Q: The target is an HPt domain-containing protein from Rhodobacterales, possibly just one domain of it: MEVPMLDRRQIERLRSDLGHAELKKIANLFAAEARETLATLSTERDPDHRDMHLHGLCGSARTLGLSSLAAACQRGESAAELGRRVEQSLAAFAALTRVR

The starting binder is a nanobody: QVQLQESGGGLVMTGGSLRLSCAVSGRTFDIYQLAWFRQAPGKEREFVSGMSTIFGDTYSADSVKDRFTISRDKTKNTVYLQMNSLKPEDTAVYYCAAGKRLLGGGFSDAKNYDYWGQGTQVTVSS

Computed backbone of the complex, before any changes:
Amino acid sequence: MEVPMLDRRQIERLRSDLGHAELKKIANLFAAEARETLATLSTERDPDHRDMHLHGLCGSARTLGLSSLAAACQRGESAAELGRRVEQSLAAFAALTRVR
Amino acid sequence: QVQLQESGGGLVMTGGSLRLSCAVSGRTFDIYQLAWFRQAPGKEREFVSGMSTIFGDTYSADSVKDRFTISRDKTKNTVYLQMNSLKPEDTAVYYCAAGKRLLGGGFSDAKNYDYWGQGTQVTVSS
């Protein structure tokens, strides 16, 4: 896999457009909703419902500049693998956007 | 807590244009998805166009994607649907919808939207 964990240009565009405080709020909301979505995916058996959840996670991850996570969603990785990627991506995102 | 009010509907000739407006008021700080849906007589409500309020990404149904454009004026808390090249099959009641989820599991799923307007009628004549 050659996709970077973060799309820095996209994240900098978001920071410029939203400001630090709003970006942090959105990252926290993404974290909470992604964890909820993945918990749902671990028990959901309807293929259409699973696809809807994955599509939403993929789109939001891409828009937040979490490029490795977005690629993993598109490949249909398991909920467990996506969970690990969510945590890794959010940790990297927090480190990149930390105010000194 | 959020109220949506559509306006701008009416009668228009085939090939014409119309711009719908949706005033969004109330506690809007946690609204992350905005969309237009429509319902023709005897048919189920269907997705037309939607957008993320944070990221600006937009999505449109295939049947309208080259003719309809969703947009937003953040300072006026107003959502627009610009409808061009209108056809008789576009005749419907158009609904504005708002959602609190950041992660829209598909903009086209009405269940992702928590607030709905009362609708505005669009009629496209031959």
């Amino acid at each position: 896999m050659e996709v970077p964990m973060l799309d820095r240009r996209q994240i900098e565009r978001l920071r410029s457009d939203l400001g630090h405080a709003e970006l942090k709020k959105i990252a926290n909301l993404f974290a909470a909703e992604a964890r909820e979505t993945l918990a749902t995916l671990s028990t959901e058996r309807d293929p259409d419902h699973r696809d809807m959840h994955l599509h939403g996670l993929c789109g939001s991850a891409r828009t937040l500049g979490l490029s490795s996570l977005a690629a993993a969603c598109q490949r249909g990785e398991s909920a467990a693998e996506l969970g690990r990627r969510v945590e890794q991506s959010l940790a990297a995102f927090a480190a990149l956007t930390r105010v000194r | 807590q959020v109220q949506l009010q559509e306006s701008g509907g009416g009668l228009v000739m085939t090939g014409g244009s119309l711009r719908l407006s949706c005033a969004v008021s109330g506690r809007t700080f946690d609204i992350y998805q905005l969309a237009w849906f429509r319902q023709a007589p005897g048919k189920e409500r269907e997705f037309v166009s939607g957008m993320s309020t944070i990221f600006g990404d937009t999505y449109s149904a295939d049947s309208v994607k080259d003719r309809f454009t969703i947009s937003r004026d953040k300072t006026k808390n107003t959502v627009y649907l610009q409808m061009n090249s209108l056809k008789p099959e576009d005749t419907a009641v158009y609904y504005c919808a708002a959602g609190k989820r950041l992660l829209g599991g598909g903009f086209s799923d009405a269940k992702n939207y928590d607030y709905w307007g009362q609708g505005t009628q669009v009629t496209v004549s031959s």

Where do they meet?

A: On a helical surface of the target. All structures and outcomes here come from computation, with nothing measured experimentally. Numbering runs sequentially along each chain and follows no antibody scheme.

In the binder's CDR1, Tyr32 rests on target Ile26 and Leu29. In CDR2, Ile54 meets target Leu18 and Ile26, while Phe55 meets Leu14, Thr63 and Leu64. In CDR3, Arg101 forms a salt bridge with target Glu36, and Leu102 and Leu103 gather around target Phe30, both hydrogen-bonding through their backbones to Glu33.

Q: What does Leu102→Tyr + Leu103→Lys do to the binder?

A: Leu102 lies against target Ile26, Leu29 and Phe30, and Leu103 against Phe30, Glu33, Ala34 and Ser60. The pair is predicted to impair binding severely, and no reliable pose emerges. Extra bulk and a charge probably suit this largely nonpolar patch poorly.

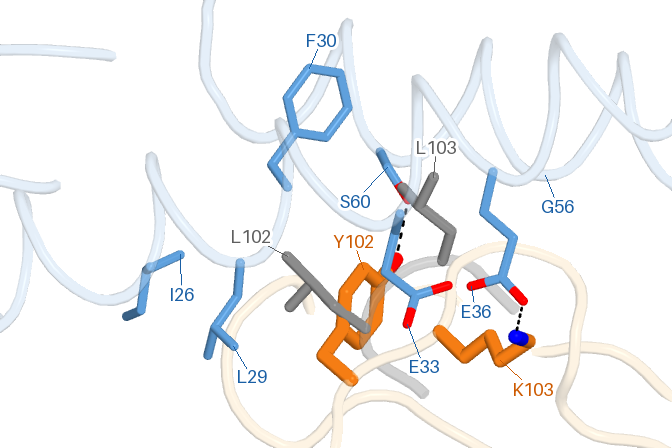
Leu102→Tyr + Leu103→Lys near target Ile26, Phe30 and Glu33, with old side chains gray, new ones orange and target residues blue. Throughout, dashed lines are the polar contacts of just the one model drawn; the text counts only contacts that most of the models share.

Q: And Arg101→Lys + Gly106→Met?

A: Arg101 pairs with target Glu36, and Gly106 grazes Met52. Predicted binding is essentially unchanged, so the starting sequence remains the working design. Lysine keeps the salt bridge and methionine reaches target Met52 and His53, while binder Leu103 loses target Ala34. The gains and losses may cancel.

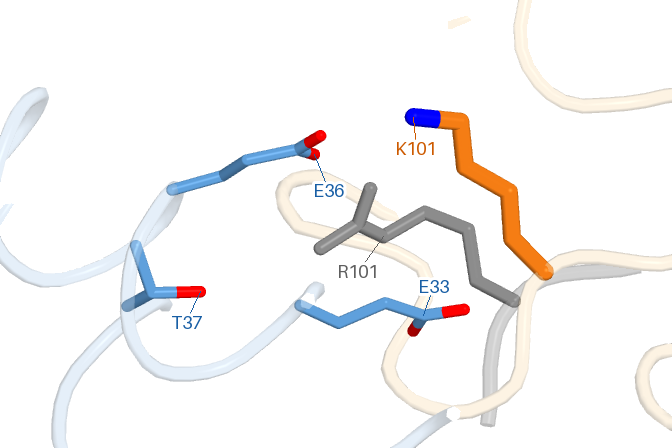
Arg101→Lys beside target Glu33, Glu36 and Thr37.

Q: What about Tyr59→Thr + Leu103→Ala?

A: Tyr59, in CDR2, has no consistent target contact, whereas Leu103 sits among target Phe30, Glu33, Ala34 and Ser60. This variant is predicted to impair binding and cannot be placed with confidence. Lost packing from the shorter alanine is the likelier cause, though neither mutation is isolated.

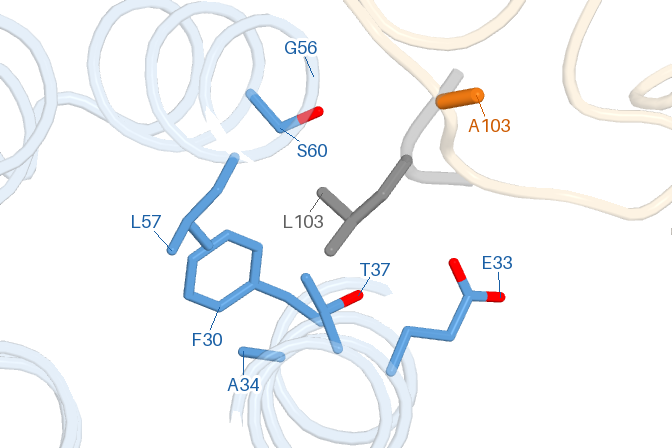
Leu103→Ala, overlaid on the earlier pose, near target Phe30, Ala34 and Ser60.

Q: How does Tyr32→Gln + Arg101→Lys fare?

A: Tyr32 covers target Ile26 and Leu29, and Arg101 bridges to Glu36. Together the mutations are predicted to impair binding greatly, leaving the pose uncertain. Since Lys101 is tolerated alongside Met106, suspicion falls on removing the aromatic ring from that hydrophobic surface.

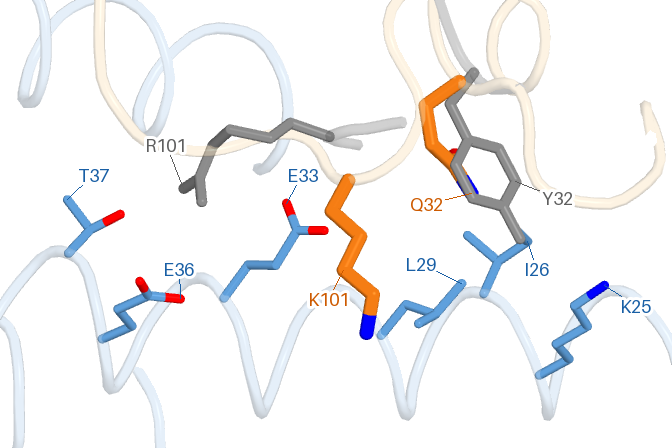
Tyr32→Gln + Arg101→Lys, overlaid on the earlier pose, near target Ile26, Leu29 and Glu36.

Q: What happens with Leu102→Lys + Lys111→Thr?

A: Leu102 contacts target Ile26, Leu29 and Phe30, while Lys111, further along CDR3, has no regular partner. The combination is predicted to impair binding. There is no dependable structure to inspect, but burying lysine's charge among those nonpolar residues would plausibly be costly.

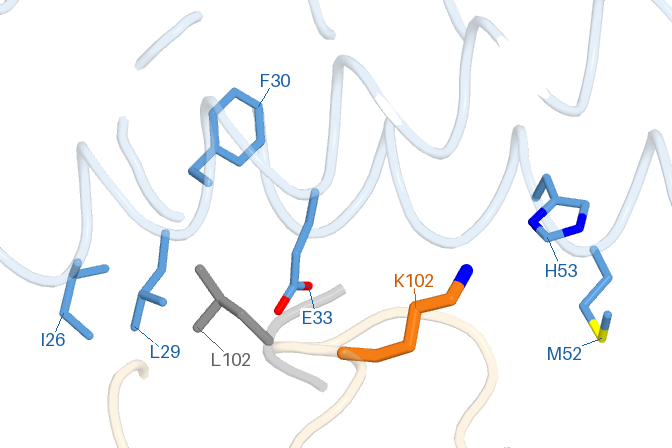
Leu102→Lys, overlaid on the earlier pose, near target Ile26, Leu29 and Phe30.

Q: And Tyr32→Arg + Ile54→Tyr + Gly104→Lys + Asp109→Leu?

A: Tyr32 and Ile54 together cover target Leu18, Ile26 and Leu29. In CDR3, Gly104 has no lasting contact and Asp109 brushes target Met52. The set is predicted to impair binding sharply, with no trustworthy pose. Disrupted hydrophobic packing may contribute, but no single mutation can be blamed.

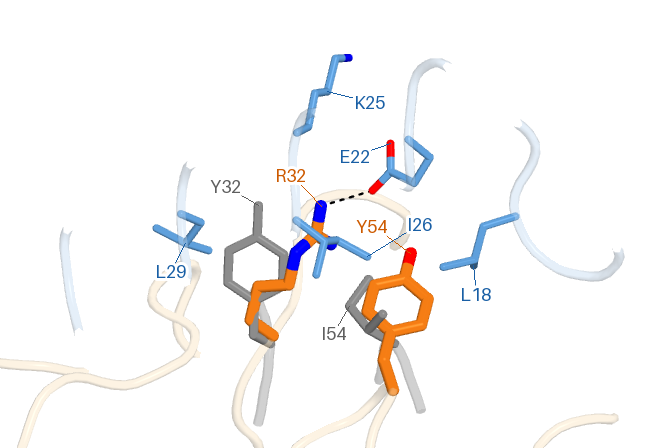
Ile54→Tyr + Tyr32→Arg near target Leu18, Ile26 and Leu29.

Q: What comes of Phe29→Ser + Leu103→Met?

A: Binder Phe29, in CDR1, skims target Lys25, and Leu103 touches Phe30, Glu33, Ala34 and Ser60. This variant is predicted to improve binding and becomes the working design. Met103 trades target Ala34 for Leu57 and keeps its backbone hydrogen bond, suggesting that a longer, flexible chain fits well here. Ser29 only grazes target Glu22 and Lys25, but neighboring Asp30 gains a salt bridge to Lys25. Binder Arg101 also settles against target Glu33. Either mutation could contribute.

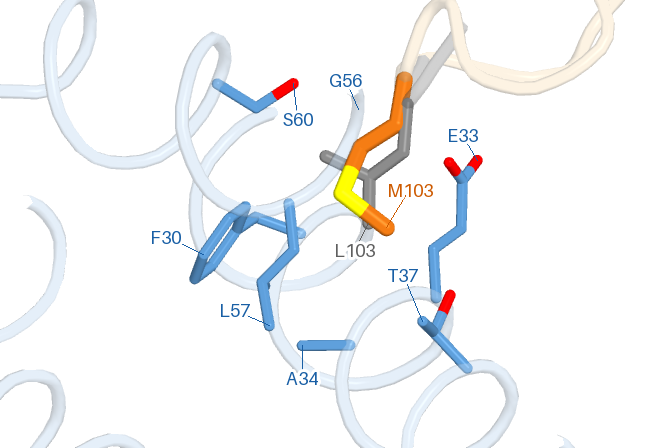
Leu103→Met among target Phe30, Glu33, Leu57 and Ser60.

Q: What about Tyr32→Lys + Ile54→Pro + Gly105→Pro + Gly106→Leu?

A: Tyr32 now hydrogen-bonds to target Lys25 and rests on Leu29, Ile54 meets target Ile26, and the glycines lightly touch the area around Met52. These mutations are predicted to impair binding severely, and the pose is unresolved. Losing the ring and constraining two loops with proline are both plausible causes.

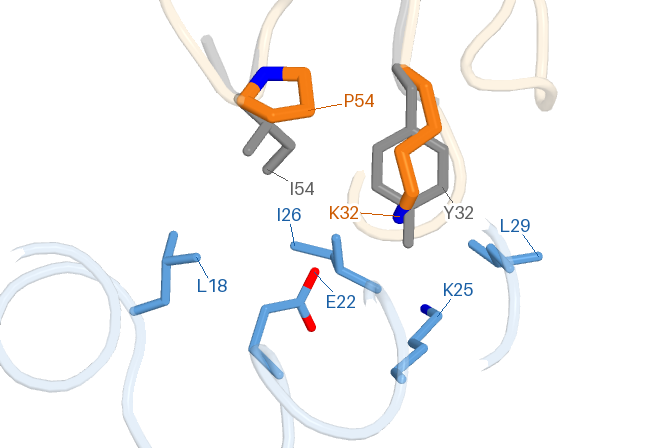
Tyr32→Lys + Ile54→Pro, overlaid on the earlier pose, near target Lys25, Ile26 and Leu29.

Q: And Gly106→Tyr alone?

A: Gly106 makes only glancing contact with target Met52. Tyrosine is predicted to improve binding and joins the working design. It lies against target Glu33, Glu36 and His53 and forms hydrogen bonds with Thr37, including its backbone. Binder Met103 gains target Ala34 and binder Ser108 gains Met52, although the Asp30 salt bridge disappears. A ring with a polar tip seems suited to this polar patch, offering hydrogen bonds that the earlier methionine does not make.

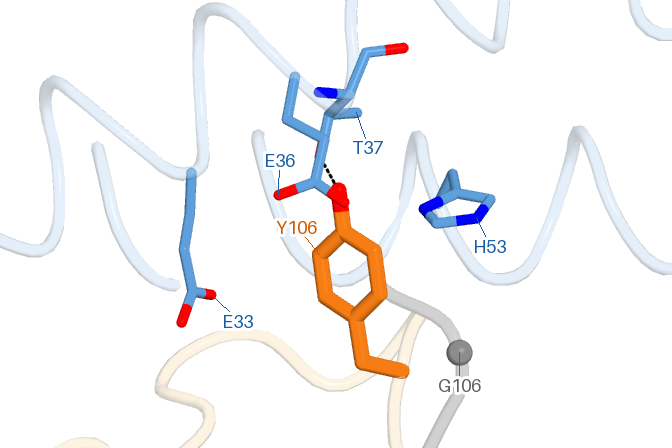
Gly106→Tyr near target Glu33, Glu36, Thr37 and His53, with the old binder overlaid on the new pose.

Q: What does Phe55→Gly do?

A: Phe55 currently covers target Ser60, Thr63 and Leu64. Removing its side chain is predicted to impair binding. Glycine merely brushes Thr63, and the lost packing probably matters. Contacts also shift elsewhere: binder Asp30 regains its salt bridge, but Arg101 loses one with target Glu33, and Tyr106 slips off Glu33 and Glu36.

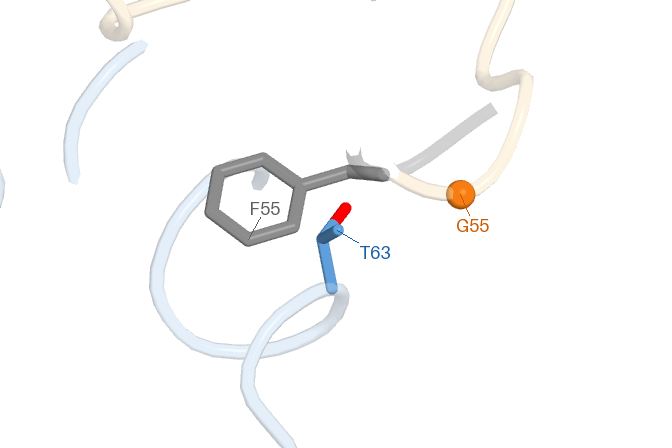
Phe55→Gly beside target Thr63, with the old binder overlaid on the new pose.

Q: How about Asp30→Tyr + Asp57→Gln + Gly104→Trp + Ser108→Ile?

A: Three of these make faint contact: Asp30 with target Lys25, Asp57 in CDR2 with Gly59 and Ser60, and Gly104 with Met52 and Gly56. Ser108 rests on Met52. The variant is predicted to impair binding. Tyr30 has no stable contact and Gln57 stays peripheral, yet Trp104 covers target Met52, His55 and Gly56, and Ile108 retains Met52. The contacts do not readily explain the decline.

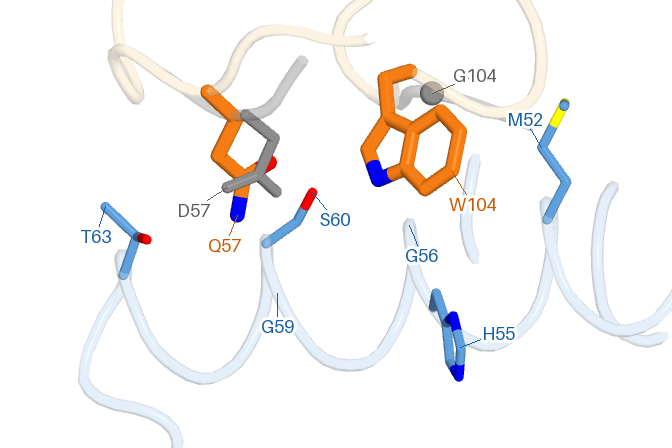
Gly104→Trp + Asp57→Gln near target Met52, His55, Gly59 and Thr63.

Q: And Thr53→Val + Phe55→Gly + Gly104→Thr + Gly105→Thr?

A: Thr53, in CDR2, has no consistent contact, Phe55 covers target Ser60, Thr63 and Leu64, and the glycines skim the target around Met52. The set is predicted to improve binding, so all four enter the working design. Thr105 hydrogen-bonds to the backbone of target Met52 and leans on His53. Val53, Gly55 and Thr104 touch little or nothing. Binder Asp30 recovers its salt bridge, while Tyr106 loses target His53 and Ser108 loses Met52. Thr105 is a plausible contributor, but it is not isolated, and Gly55, unfavorable alone, may simply be carried along.

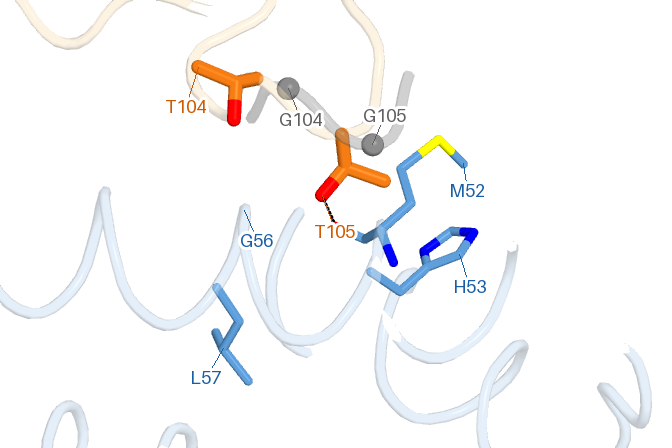
Gly105→Thr + Gly104→Thr beside target Met52, His53 and Gly56.

Q: What does Leu102→Tyr do by itself?

A: Leu102 still sits on target Ile26, Leu29 and Phe30. Tyrosine is predicted to impair binding. It keeps those contacts and adds packing and a hydrogen bond at target Ser60, but binder Arg101 loses its Glu33 salt bridge, Met103 loses target Gly56, and Tyr106 trades Glu33 for His53. The larger ring may nudge the rest of the loop out of position.

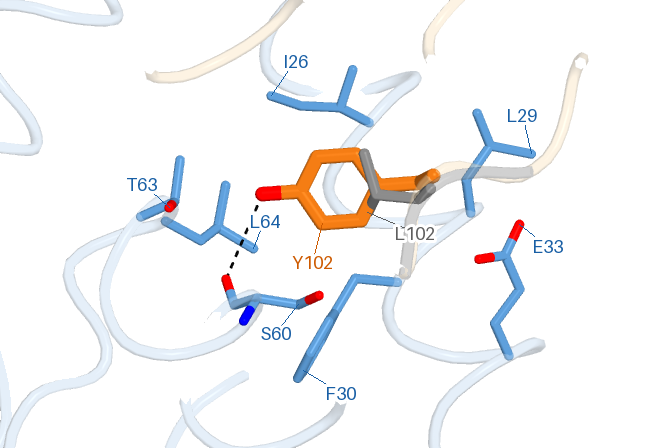
Leu102→Tyr among target Ile26, Leu29, Phe30 and Ser60.

Q: And Met103→Leu?

A: Met103 spans target Phe30, Glu33, Ala34, Gly56, Leu57 and Ser60. Restoring leucine is predicted to impair binding. The backbone hydrogen bond survives, but packing with Ala34, Gly56 and Ser60 goes. This isolates a benefit of methionine, whose unbranched chain probably fills the space between the helices better.

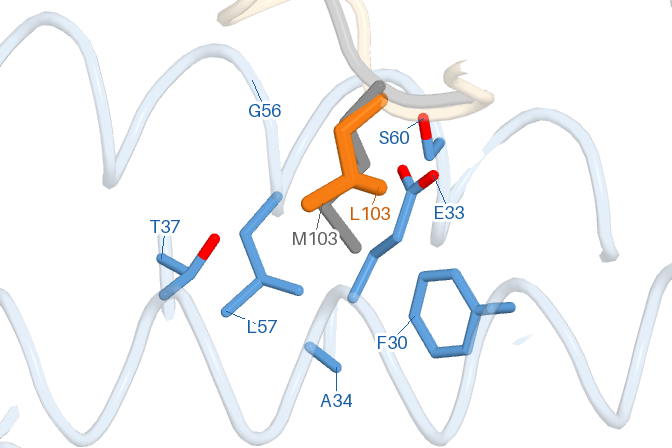
Met103→Leu among target Phe30, Ala34, Gly56 and Ser60.

Q: What about Leu102→Lys alone?

A: Leu102 occupies the patch formed by target Ile26, Leu29 and Phe30. Lysine there is predicted to impair binding greatly, and no reliable pose remains. With no accompanying mutation, this strengthens the inference that the patch accommodates a charge poorly.

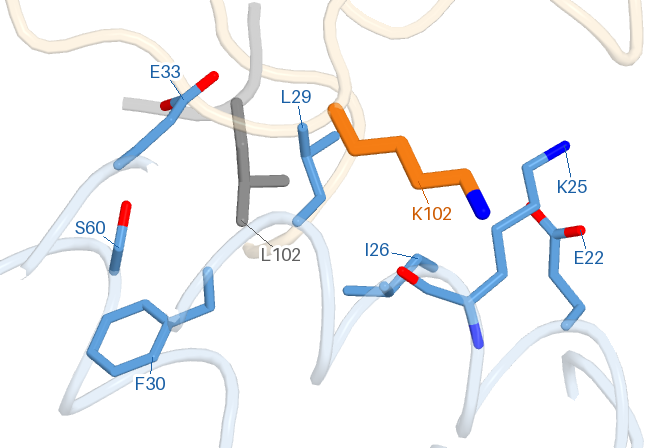
Leu102→Lys, overlaid on the earlier pose, beside target Ile26, Leu29 and Phe30.

Q: How does Ser52→Ala + Phe107→Leu fare?

A: Neither binder residue, Ser52 in CDR2 or Phe107 in CDR3, consistently touches the target. The pair is predicted to improve binding and is kept in the working design. The replacements make no regular contact either, although binder Tyr106 switches its hydrogen bond from target Thr37 to Glu36. Direct contacts do not explain the gain; a change in loop shape is one possibility.

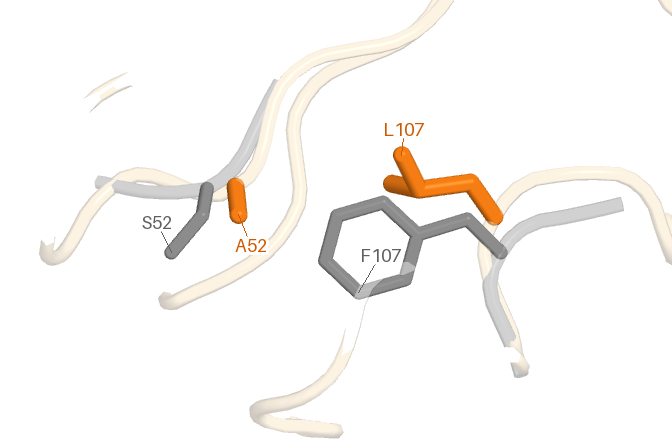
Ser52→Ala + Phe107→Leu, with no target residue near enough to show.

Q: And Leu102→Val?

A: Leu102 touches target Ile26, Leu29 and Phe30. The shorter side chain is predicted to impair binding. Valine no longer reaches Ile26, binder Met103 loses target Gly56, and Tyr106 loses its hydrogen bond to Glu36. Being hydrophobic is apparently insufficient here without leucine's reach.

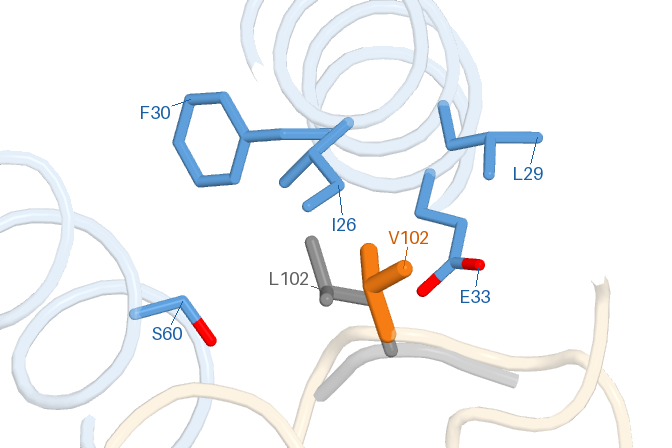
Leu102→Val near target Ile26, Leu29 and Phe30.

Q: What happens with Tyr32→Trp + Leu102→Val + Met103→Val + Thr104→Ser?

A: Tyr32 hydrogen-bonds to target Glu22 and Lys25 and lies across Lys25, Ile26 and Leu29. Leu102 and Met103 flank target Phe30, and Thr104 grazes His55 and Gly56. The variant is predicted to impair binding severely and has no dependable pose. Shortening both central side chains probably removes important packing, though the other mutations may share responsibility.

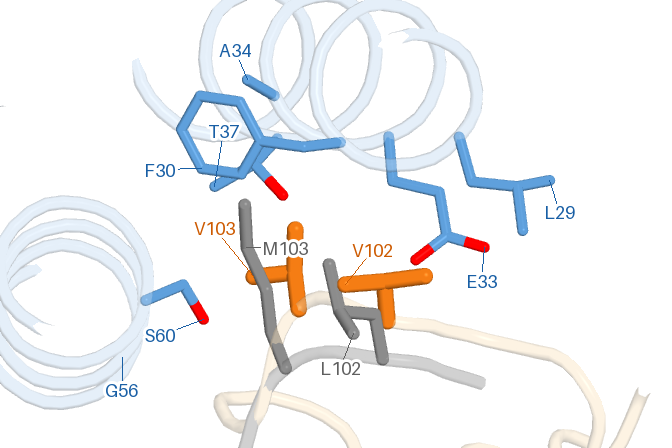
Met103→Val + Leu102→Val near target Leu29, Phe30, Glu33 and Ser60.

Q: Which design is best overall?

A: The working design carrying Phe29→Ser + Ser52→Ala + Thr53→Val + Phe55→Gly + Leu103→Met + Gly104→Thr + Gly105→Thr + Gly106→Tyr + Phe107→Leu. Together these are predicted to improve binding greatly over the start, with a confidently modelled interface.

Its sequence is: QVQLQESGGGLVMTGGSLRLSCAVSGRTSDIYQLAWFRQAPGKEREFVSGMAVIGGDTYSADSVKDRFTISRDKTKNTVYLQMNSLKPEDTAVYYCAAGKRLMTTYLSDAKNYDYWGQGTQVTVSS

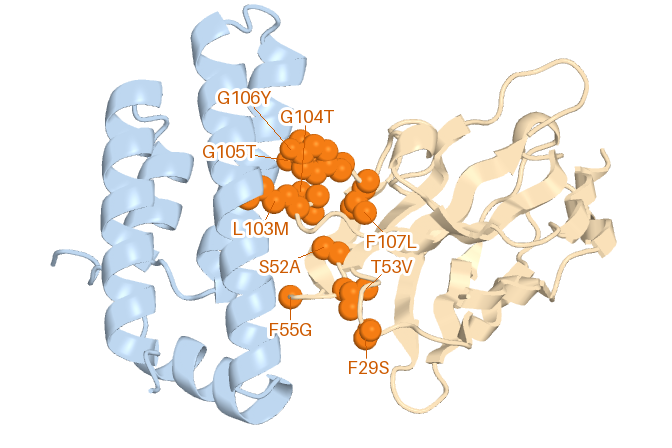
The whole final complex, with the target pale blue, the binder pale orange and side chains that differ from the start as orange spheres.

Q: So what does this target want from a binder?

A: The predictions favor a closely fitted hydrophobic center in CDR3, with backbone hydrogen bonds to target Glu33. At binder position 102, leucine suits target Ile26, Leu29 and Phe30 better than valine, tyrosine or lysine. At 103, methionine is preferred, reaching from target Phe30 across to Leu57 and Ser60.

Around that center, they favor side chains that combine packing with hydrogen bonding: Tyr106 by target Glu33 and Glu36 and, on evidence from combined mutations only, Tyr32 by target Lys25 and Leu29 and Thr105 by Met52 and His53. Complementary charges line the modelled edge, with binder Arg101 facing Glu33 and Glu36 and binder Asp30 facing Lys25.

They disfavor lysine or shortened side chains at 102 and 103, extra bulk at 102, and probably any of the tested replacements for Tyr32. Removing Phe55 alone is also unfavorable, even though the best design lacks it. Added contacts seem to help only when the rest of the interface keeps its fit.